User: The target is the ribonuclease VapC from Actinomycetota, and the binder is an antibody Fv. What is the site like?

Target sequence: MSVSVCVDSCVAFKWFAPADEPGLEEALALLRAHRDGEIALVAPSLLRAEVTNSLRYSGCGLDALQGAVQDLTRFHIEFVEPDDGILSHAAALALEHGISVYDAIFLAVAIQRKCALVSADRKAFGRITPSVCEIKLL

Starting Fv: VH: EVQLVESGGGLVQPGGSLRLSCAASGFRIRIRAIHWVRQAPGKGLEWVASIDGLDGGTSYADSVKGRFTISADTSKNTAYLQMNSLRAEDTAVYYCARDHSKDEDRYLDYWGQGTLVTVSS VL: DIQMTQSPSSLSASVGDRVTITCRASQSIGNLLAWYQQKPGKAPKLLIYSASTLQSGVPSRFSGSRSGTDFTLTISSLQPEDFATYYCQQSYSYSGEILTFGQGTKVEIK

Computed backbone of the complex, before any changes:
């Protein structure tokens, strides 16, 4: 059985980013490991909208945006819909740690799935202790 | 917006070498596979080689193994086909094409316009 | 290697005809088959993937089906722009010849 790893939107954005993107090789290694079955990538379904929006503001045209949407489906990431339980937990985490509810949803999914959260967002996740969730910062 | 543009075709003598380029735009080749498919004049389509942009894995048709090398420069979003020890039967239009996925249903959803390679004395 | 045998090699038809092209795989490949259209001097264009799924932008008069190792491309009412050569392609193989095309079927004006 492969080990689950939760990724946030900033990590997934790197898959589509320019060649000079910081942390690109680490992000690609996660995707390779997932495709090879060594790990199982999970994320809140919110990730799809956030990556698409980030690409829009990076200057991508319509074909590129729609292509990225299709690629996120094609990668076979397990997308988790936030139910009342996840969202209630995310609200508590957001207040406790001073992060947005959007960021806290990623943390709540990682905790529910008992897996690490991989992120490049030190502002959101840099102060989260391992007793809450294992965080791997790129 | 998705485009593939081949270049580098031309006339070459048997035993010679040529390098084809496939410049991609509208997507990143590092998360896709790129194939070369050729078509000899008046003949059908023949798959030549593929490269997986994510892990660099390559595959070759038996007819070109040991003579052709496919590669990619992901920073330039460009794939290449190095063709050595060329033979008359390598004369063809060479297309590059993007596939859906290496590990799933592999269909070629976007194709370039092709570049002609003529191997003649 | 998986061999793809198309039939017929060529056919003549009139505008409005129903045209059927068959592709036979040398072994079971499930639904892992694509169909392409190619007009003279142009690159091939994807029509159908996964045996029966129509690519975006392809007219609904095109359809694909499978019976065992036999695959069929059907054009329900041939149009002037459909005179072209059609190729099938297997996507089942993971080693060796990982993509194999049929030899093509030329559809001509009667």
């Amino acid at each position: 059985m492969s080990v689950s790893v939760c990724v946030d939107s900033c990590v997934a954005f790197k898959w589509f980013a320019p060649a000079d993107e910081p942390g690109l090789e680490e992000a690609l290694a996660l995707l390779r490991a997932h495709r090879d079955g060594e790990i199982a990538l999970v994320a809140p379904s919110l990730l799809r909208a956030e990556v698409t929006n980030s690409l829009r503001y990076s200057g991508c045209g319509l074909d590129a945006l729609q292509g990225a949407v299709q690629d996120l489906t094609r990668f076979h990431i397990e997308f988790v819909e936030p139910d009342d339980g996840i969202l209630s937990h995310a609200a508590a985490l957001a207040l406790e740690h001073g992060i947005s509810v959007y960021d806290a949803i990623f943390l709540a999914v990682a905790i529910q799935r008992k897996c690490a959260l991989v992120s490049a967002d030190r502002k959101a996740f840099g102060r989260i202790t391992p007793s809450v969730c294992e965080i791997k910062l790129l | 917006e998705v485009q593939l543009v081949e270049s580098g075709g031309g006339l070459v003598q048997p035993g010679g070498s040529l390098r084809l380029s496939c410049a991609a735009s509208g997507f990143r080749i590092r998360i896709r596979a790129i194939h070369w498919v050729r078509q000899a004049p008046g003949k059908g389509l023949e798959w030549v080689a593929s490269i997986d942009g994510l892990d660099g894995g390559t595959s070759y048709a038996d007819s070109v193994k040991g003579r052709f090398t496919i590669s990619a420069d992901t920073s330039k979003n460009t794939a290449y086909l190095q063709m050595n020890s060329l033979r008359a039967e390598d004369t063809a239009v060479y297309y590059c094409a993007r596939d859906h996925s290496k590990d799933e249903d592999r269909y070629l959803d976007y194709w370039g316009q092709g570049t002609l390679v003529t191997v003649s004395s | 290697d998986i061999q793809m045998t198309q039939s017929p090699s060529s056919l003549s038809a009139s505008v409005g005809d129903r045209v059927t092209i068959t592709c036979r795989a040398s072994q079971s490949i499930g639904n892992l088959l694509a169909w392409y259209q190619q007009k003279p001097g142009k690159a091939p264009k994807l029509l159908i993937y996964s045996a029966s799924t129509l690519q975006s932008g392809v007219p609904s008069r095109f359809s694909g089906s499978r019976s065992g190792t036999d695959f069929t491309l059907t054009i329900s009412s041939l149009q002037p722009e459909d005179f072209a050569t059609y190729y099938c392609q297997q996507s089942y193989s993971y080693s060796g010849e990982i993509l194999t095309f049929g030899q093509g079927t030329k559809v001509e004006i009667k």

Expert: The site is mostly helical. The target's hydrophobic Phe16, Leu24, Leu28, Leu31 and Phe75 lie alongside its charged Arg32, Arg35, Asp71 and Arg74. Numbering runs sequentially along each chain, without an antibody scheme. Every complex here is a computed model, and every outcome a prediction rather than a measurement. Each mutant is compared with the template, the best design so far.

User: What does heavy-chain R30W do?

Expert: Heavy-chain Arg30, in CDR-H1, hydrogen-bonds to the backbone of target Lys14, Trp15 and Ala17 and rests against Leu24 and Leu28. With tryptophan, predicted binding is far weaker. The mutant has no reliably modeled placement, so its contacts are unknown, but a rigid indole probably cannot reproduce arginine's spread of hydrogen bonds.

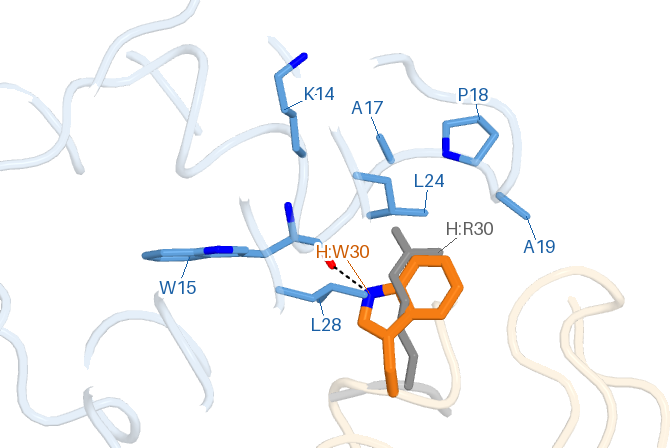
Heavy-chain R30W, old side chain gray and new one orange, with target residues including Lys14, Trp15, Ala17 and Leu28 in blue. Only one of the repeated predictions is pictured each time, with dashes for its possible hydrogen bonds; the discussion ignores those that don't recur across predictions.

User: What about heavy-chain H100F/S101P?

Expert: In CDR-H3, His100 lies against target Arg74 and makes a backbone hydrogen bond to it, while Ser101 only grazes it. The mutant comes out far ahead in the prediction and becomes the template. Heavy-chain Phe100 contacts target Asp71, Arg74 and Phe75, heavy-chain Pro101 brushes target Arg35, and heavy-chain Asp105 and Tyr107 gain hydrogen bonds to target Arg74. The phenyl ring may improve hydrophobic packing and proline may stiffen the loop, but this pair does not separate their effects.

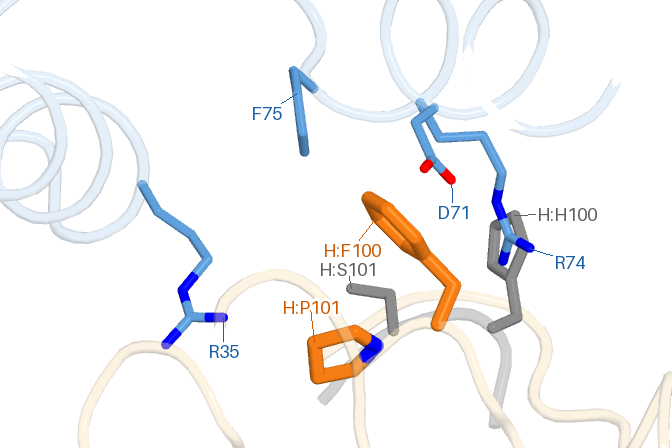
Heavy-chain H100F/S101P with target Arg35, Asp71, Arg74 and Phe75.

User: And heavy-chain R32Y/F100H?

Expert: Heavy-chain Arg32, in CDR-H1, forms a salt bridge with target Asp71, and heavy-chain Phe100 covers target Asp71, Arg74 and Phe75. The pair underperforms in silico and is dropped. The tyrosine touches and hydrogen-bonds to target Asp71, while the histidine keeps only Arg74. Either the lost charge pair or the reduced packing could be responsible.

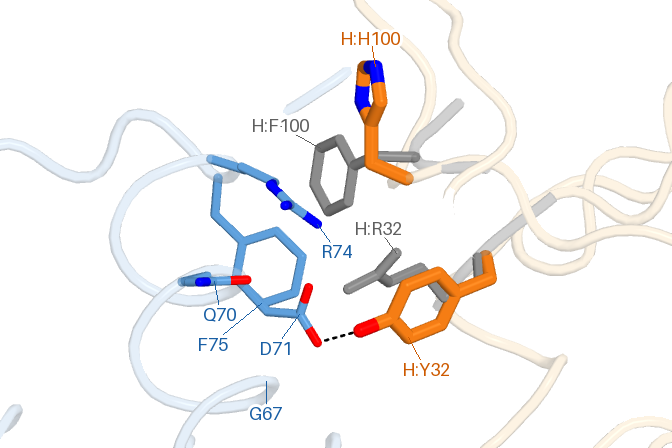
Heavy-chain R32Y/F100H near target Asp71, Arg74 and Phe75.

User: How does heavy-chain R30K fare?

Expert: This replaces the arginine bonded to the target backbone at Lys14, Trp15 and Ala17. It is predicted to be strongly deleterious, and the modeled complex is too uncertain to describe. Positive charge alone seems insufficient, perhaps because lysine's single amine cannot span the carbonyls that a broad guanidinium group reaches.

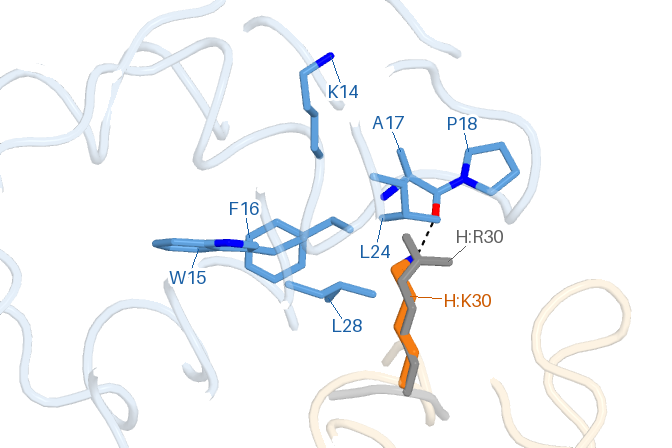
Heavy-chain R30K beside target Lys14, Trp15, Ala17, Leu24 and Leu28.

User: What happens with light-chain Y94D?

Expert: Light-chain Tyr94, in CDR-L3, has no consistent contact with the target. Predicted binding is stronger, and the substitution is carried forward. The aspartate makes no lasting contact either. Elsewhere, heavy-chain Leu54 gains packing against target Leu28, and heavy-chain Glu1 approaches the like-charged target Asp63. These changes do not clearly explain the gain.

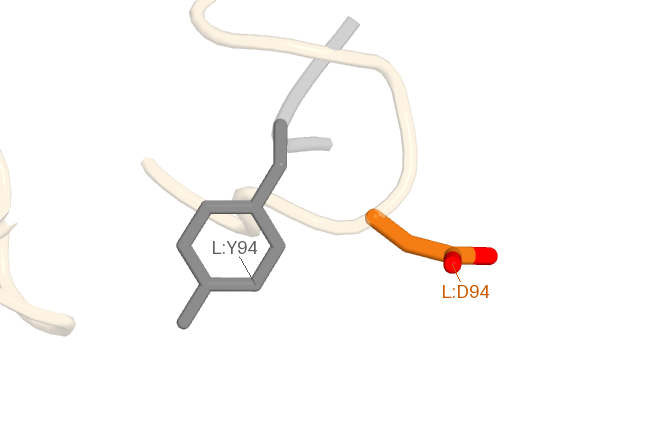
Light-chain Y94D, with the old binder laid onto the new pose and no target residue close enough to draw.

User: And heavy-chain D52Y/L54I?

Expert: In CDR-H2, Asp52 forms a salt bridge with target Arg35, and Leu54 lies along target Leu28, Leu31, Arg32 and Arg35. This mutant falls far behind in the prediction. The tyrosine finds no stable partner, and the isoleucine retains only target Leu31 and Arg32. Heavy-chain Arg30 and Phe100 also lose some packing. Releasing target Arg35 is a plausible cause, though neither substitution can be blamed alone.

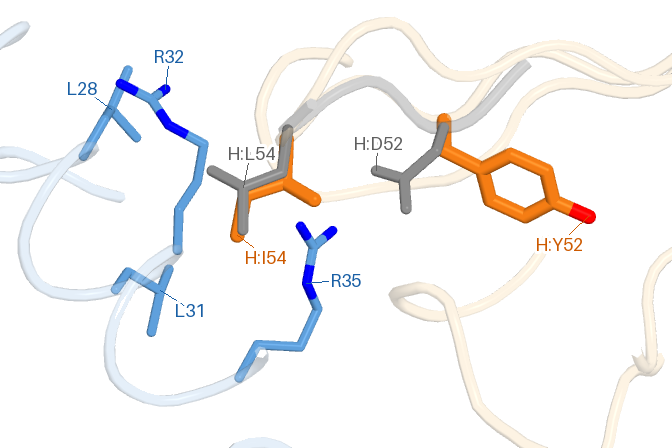
Heavy-chain D52Y/L54I with target Leu28, Leu31, Arg32 and Arg35.

User: What does heavy-chain R30W do on the current template?

Expert: The arginine still bonds to the backbone of target Lys14, Trp15 and Ala17 and touches Leu24 and Leu28. Again the mutant underperforms by a wide margin in silico. The indole spreads over target Ala17, Pro18, Ala19 and both leucines, but bonds only to the Trp15 backbone. Heavy-chain Phe100 loses target Asp71 and Phe75, and heavy-chain Asp103 loses its salt bridge to target Arg74. Added bulk apparently cannot repay the missing hydrogen bonds and may disturb CDR-H3's fit.

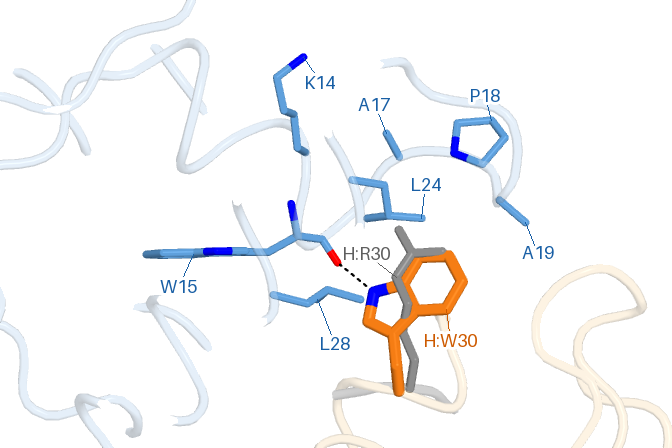
Heavy-chain R30W among target Trp15, Ala17, Pro18, Ala19, Leu24 and Leu28.

User: What about heavy-chain R32Y alone?

Expert: Heavy-chain Arg32 pairs with target Asp71 and sits near the like-charged target Arg74. The substitution is predicted to be beneficial and joins the template. Tyrosine hydrogen-bonds to target Asp71 and lies against Asp71, Arg74 and Phe75. The binder shifts: heavy-chain Arg98 and Asp99 form salt bridges with target Asp71 and Arg74 respectively, while heavy-chain Arg30 leaves the target backbone. A neutral ring probably relieves repulsion while adding packing. This points to F100H as the liability in R32Y/F100H, although the templates differ.

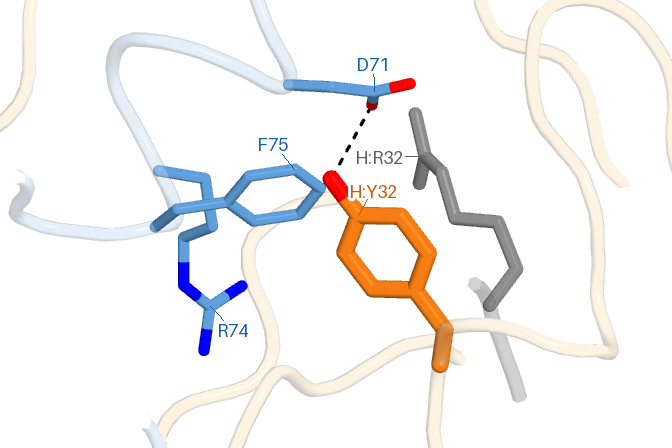
Heavy-chain R32Y with target Asp71, Arg74 and Phe75.

User: How does light-chain L32Y compare?

Expert: Light-chain Leu32, in CDR-L1, makes no persistent target contact. Predicted binding is weaker with tyrosine, so leucine stays. The tyrosine does not engage the target either, leaving the loss unexplained.

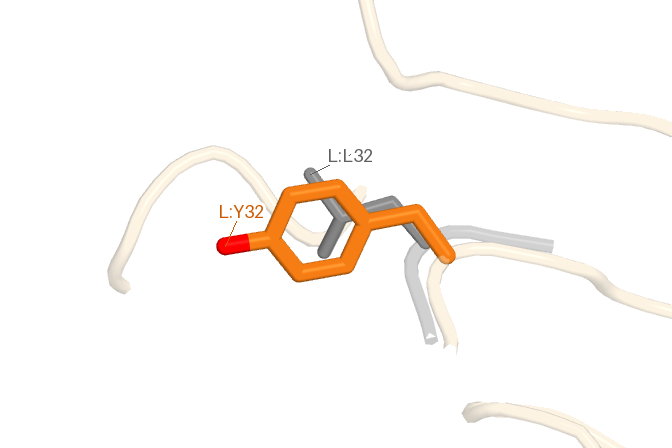
Light-chain L32Y, with no target residue near enough to show.

User: And heavy-chain F100H alone?

Expert: In this template the phenylalanine touches target Leu31, Arg35, Arg74 and Phe75, with a backbone hydrogen bond to Arg74. Histidine makes predicted binding much weaker. It contacts and hydrogen-bonds to target Arg74 only. The pose moves, and heavy-chain Ile31 loses target Phe75, although heavy-chain Arg30 regains bonds to the target backbone. This single substitution shows that the phenylalanine matters, probably because a smaller, polar imidazole suits the hydrophobic patch poorly.

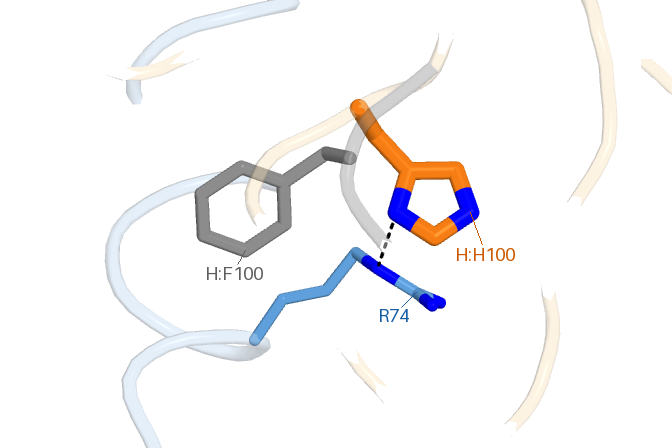
Heavy-chain F100H beside target Arg74, with the old binder overlaid on the new pose.

User: What about heavy-chain F100H/Y107R?

Expert: Along with that same phenylalanine, this replaces CDR-H3 Tyr107, which leans on target Arg74 and hydrogen-bonds to Arg74 and His76. The mutant comes out far behind in the prediction. In a shifted pose, the histidine touches only target Arg74, the new arginine has no regular partner, and heavy-chain Arg98 loses target Asp71. A cation may be unwelcome near target Arg74, but F100H alone could account for a large loss.

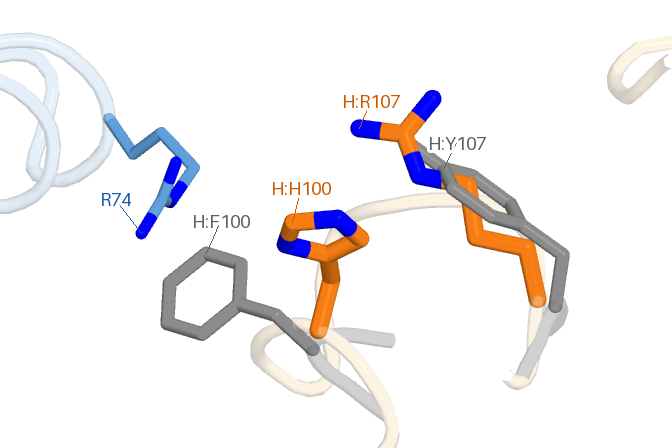
Heavy-chain F100H/Y107R and target Arg74, with the old binder laid onto the new pose.

User: How does heavy-chain R30K/F100P fare?

Expert: Here heavy-chain Arg30 forms a salt bridge with target Glu25 and touches Leu28, while heavy-chain Phe100 spans target Leu31, Arg35, Arg74 and Phe75. The pair is predicted to be highly deleterious. As the binder repositions, the lysine keeps target Leu28 but loses Glu25 and nears the positive target Arg32. The proline reaches only target Arg74. Both substitutions plausibly contribute, in unknown proportions.

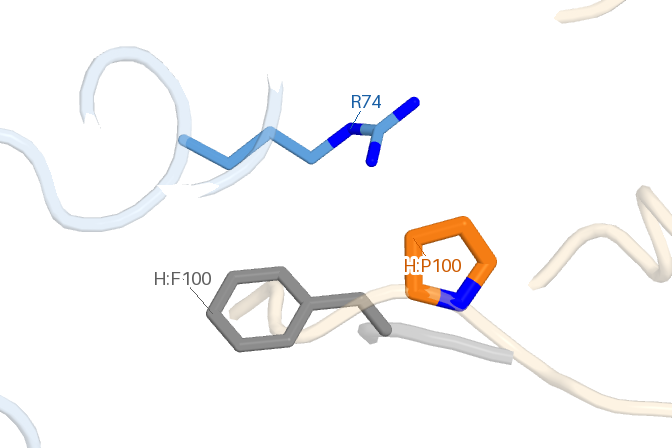
Heavy-chain F100P near target Arg74, with the old binder superimposed on the new pose.

User: What happens with heavy-chain I29L/K102F?

Expert: CDR-H1 Ile29 has no sustained target contact, and CDR-H3 Lys102 rests against target His34, Arg35 and His76. The mutant outperforms the template in silico and replaces it. The leucine remains unengaged, while the new phenylalanine settles against target Leu31, Arg35 and Phe75. The pose changes, restoring heavy-chain Arg30's bond to the target Lys14 backbone, while heavy-chain Tyr32 loses some packing and heavy-chain Arg98 its salt bridge. Trading a cation beside target Arg35 for a hydrophobic ring is a likely explanation, but an indirect effect of I29L remains possible.

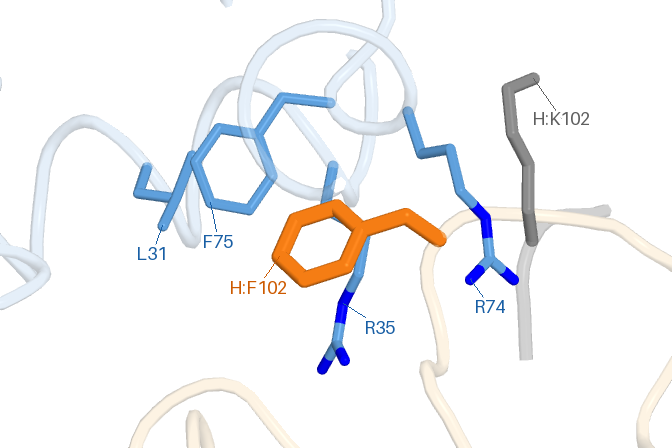
Heavy-chain K102F with target Leu31, Arg35, Arg74 and Phe75, the old binder laid onto the new pose.

User: And heavy-chain F102S/Y107L?

Expert: Heavy-chain Phe102 covers target Leu31, Arg35 and Phe75, and heavy-chain Tyr107 hydrogen-bonds to target Arg74. Predicted binding is weaker, so both are retained. The serine keeps only target Phe75, the leucine has no steady partner, and heavy-chain Pro101 and Asp103 lose hydrogen bonds to target Arg35 and His76 respectively. Less hydrophobic coverage and the missing tyrosine hydroxyl could each matter.

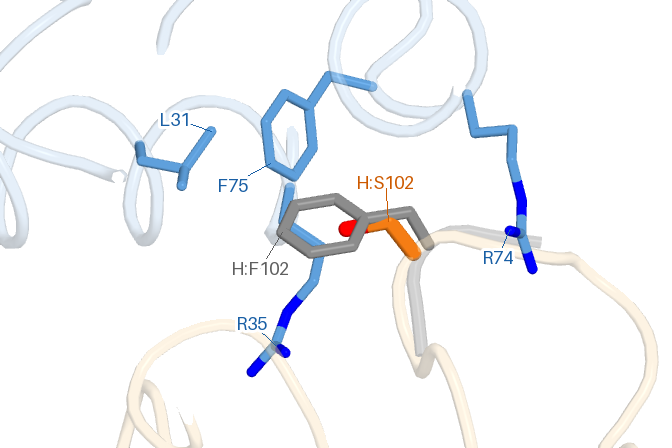
Heavy-chain F102S with target Leu31, Arg35, Arg74 and Phe75.

User: What about heavy-chain F100L/light-chain S52T?

Expert: Heavy-chain Phe100 now sits against target Asp71, Arg74 and Phe75, while light-chain Ser52, in CDR-L2, has no stable contact. This mutant comes out behind in the prediction. The leucine keeps the same partners and adds a backbone hydrogen bond to target Arg74, and the threonine stays unengaged. Heavy-chain Arg28 and Arg30 rearrange, giving up target Phe16 and Lys14 for other partners. A flat ring may fit better than a branched chain, but the local contacts show no clear defect, and S52T may contribute.

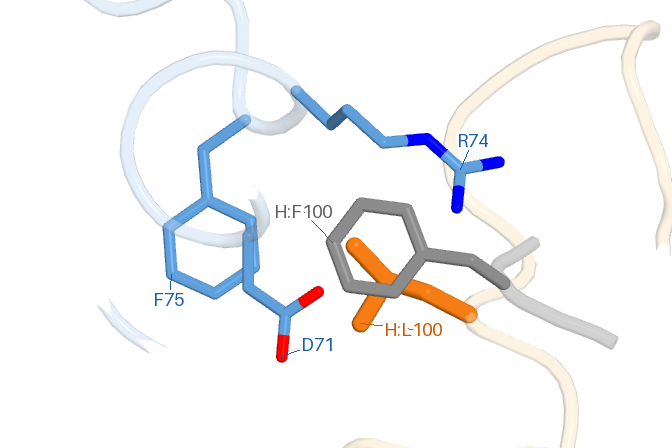
Heavy-chain F100L against target Asp71, Arg74 and Phe75.

User: What does heavy-chain G26M do?

Expert: Heavy-chain Gly26, in CDR-H1, just skims target Ala64. The substitution is predicted to be roughly neutral and is not kept. Methionine contacts target Asp63 and Ala64, while heavy-chain Glu1 withdraws from Asp63, so one peripheral contact may simply replace another.

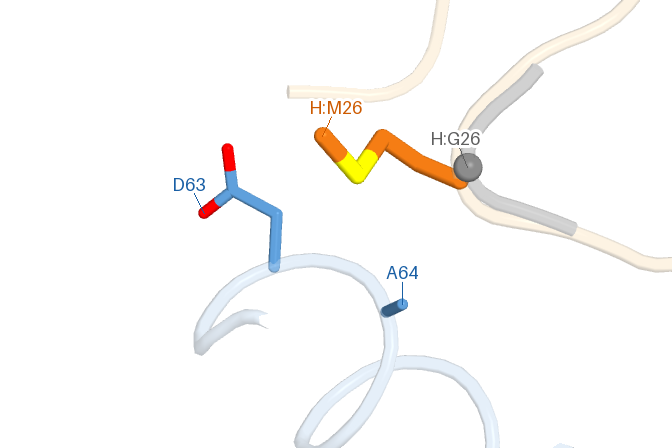
Heavy-chain G26M beside target Asp63 and Ala64.

User: Which design is best overall?

Expert: The one carrying heavy-chain I29L/R32Y/H100F/S101P/K102F and light-chain Y94D. Its predicted binding is far stronger than the starting design's, and its interface is modeled with confidence.

Its sequence: VH: EVQLVESGGGLVQPGGSLRLSCAASGFRLRIYAIHWVRQAPGKGLEWVASIDGLDGGTSYADSVKGRFTISADTSKNTAYLQMNSLRAEDTAVYYCARDFPFDEDRYLDYWGQGTLVTVSS VL: DIQMTQSPSSLSASVGDRVTITCRASQSIGNLLAWYQQKPGKAPKLLIYSASTLQSGVPSRFSGSRSGTDFTLTISSLQPEDFATYYCQQSYSDSGEILTFGQGTKVEIK

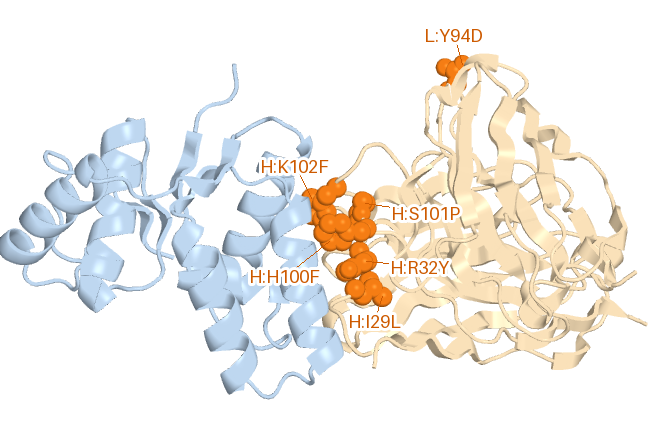
The final complex, with the target pale blue, the binder pale orange and side chains that differ from the start as orange spheres.

User: What does this target want from a binder?

Expert: The predictions favor an interface carried by the heavy chain. In CDR-H1, they favor arginine at position 30, bonding to the backbone of target Lys14, Trp15 and Ala17, and tyrosine at 32, meeting target Asp71 without adding positive charge near Arg74. Heavy-chain Arg28 and Ile31 cover target Phe16, though neither is varied.

In CDR-H3, they favor phenylalanine at 100 and, on paired evidence only, at 102, both against target Phe75, with proline between them. Heavy-chain Asp103 and Tyr107 supply polar partners for target Arg74. In CDR-H2, Asp52 and Asp55 pair with target Arg35, while heavy-chain Leu54 covers target Leu28 and Leu31. Light-chain Asp94 and Leu32 are preferred over tyrosines for reasons the contacts do not reveal.

The predictions argue against tryptophan or lysine at heavy-chain 30 and histidine at heavy-chain 100. They also disfavor combinations that strip aromatic rings from CDR-H3 or loosen CDR-H2's hold on target Arg35.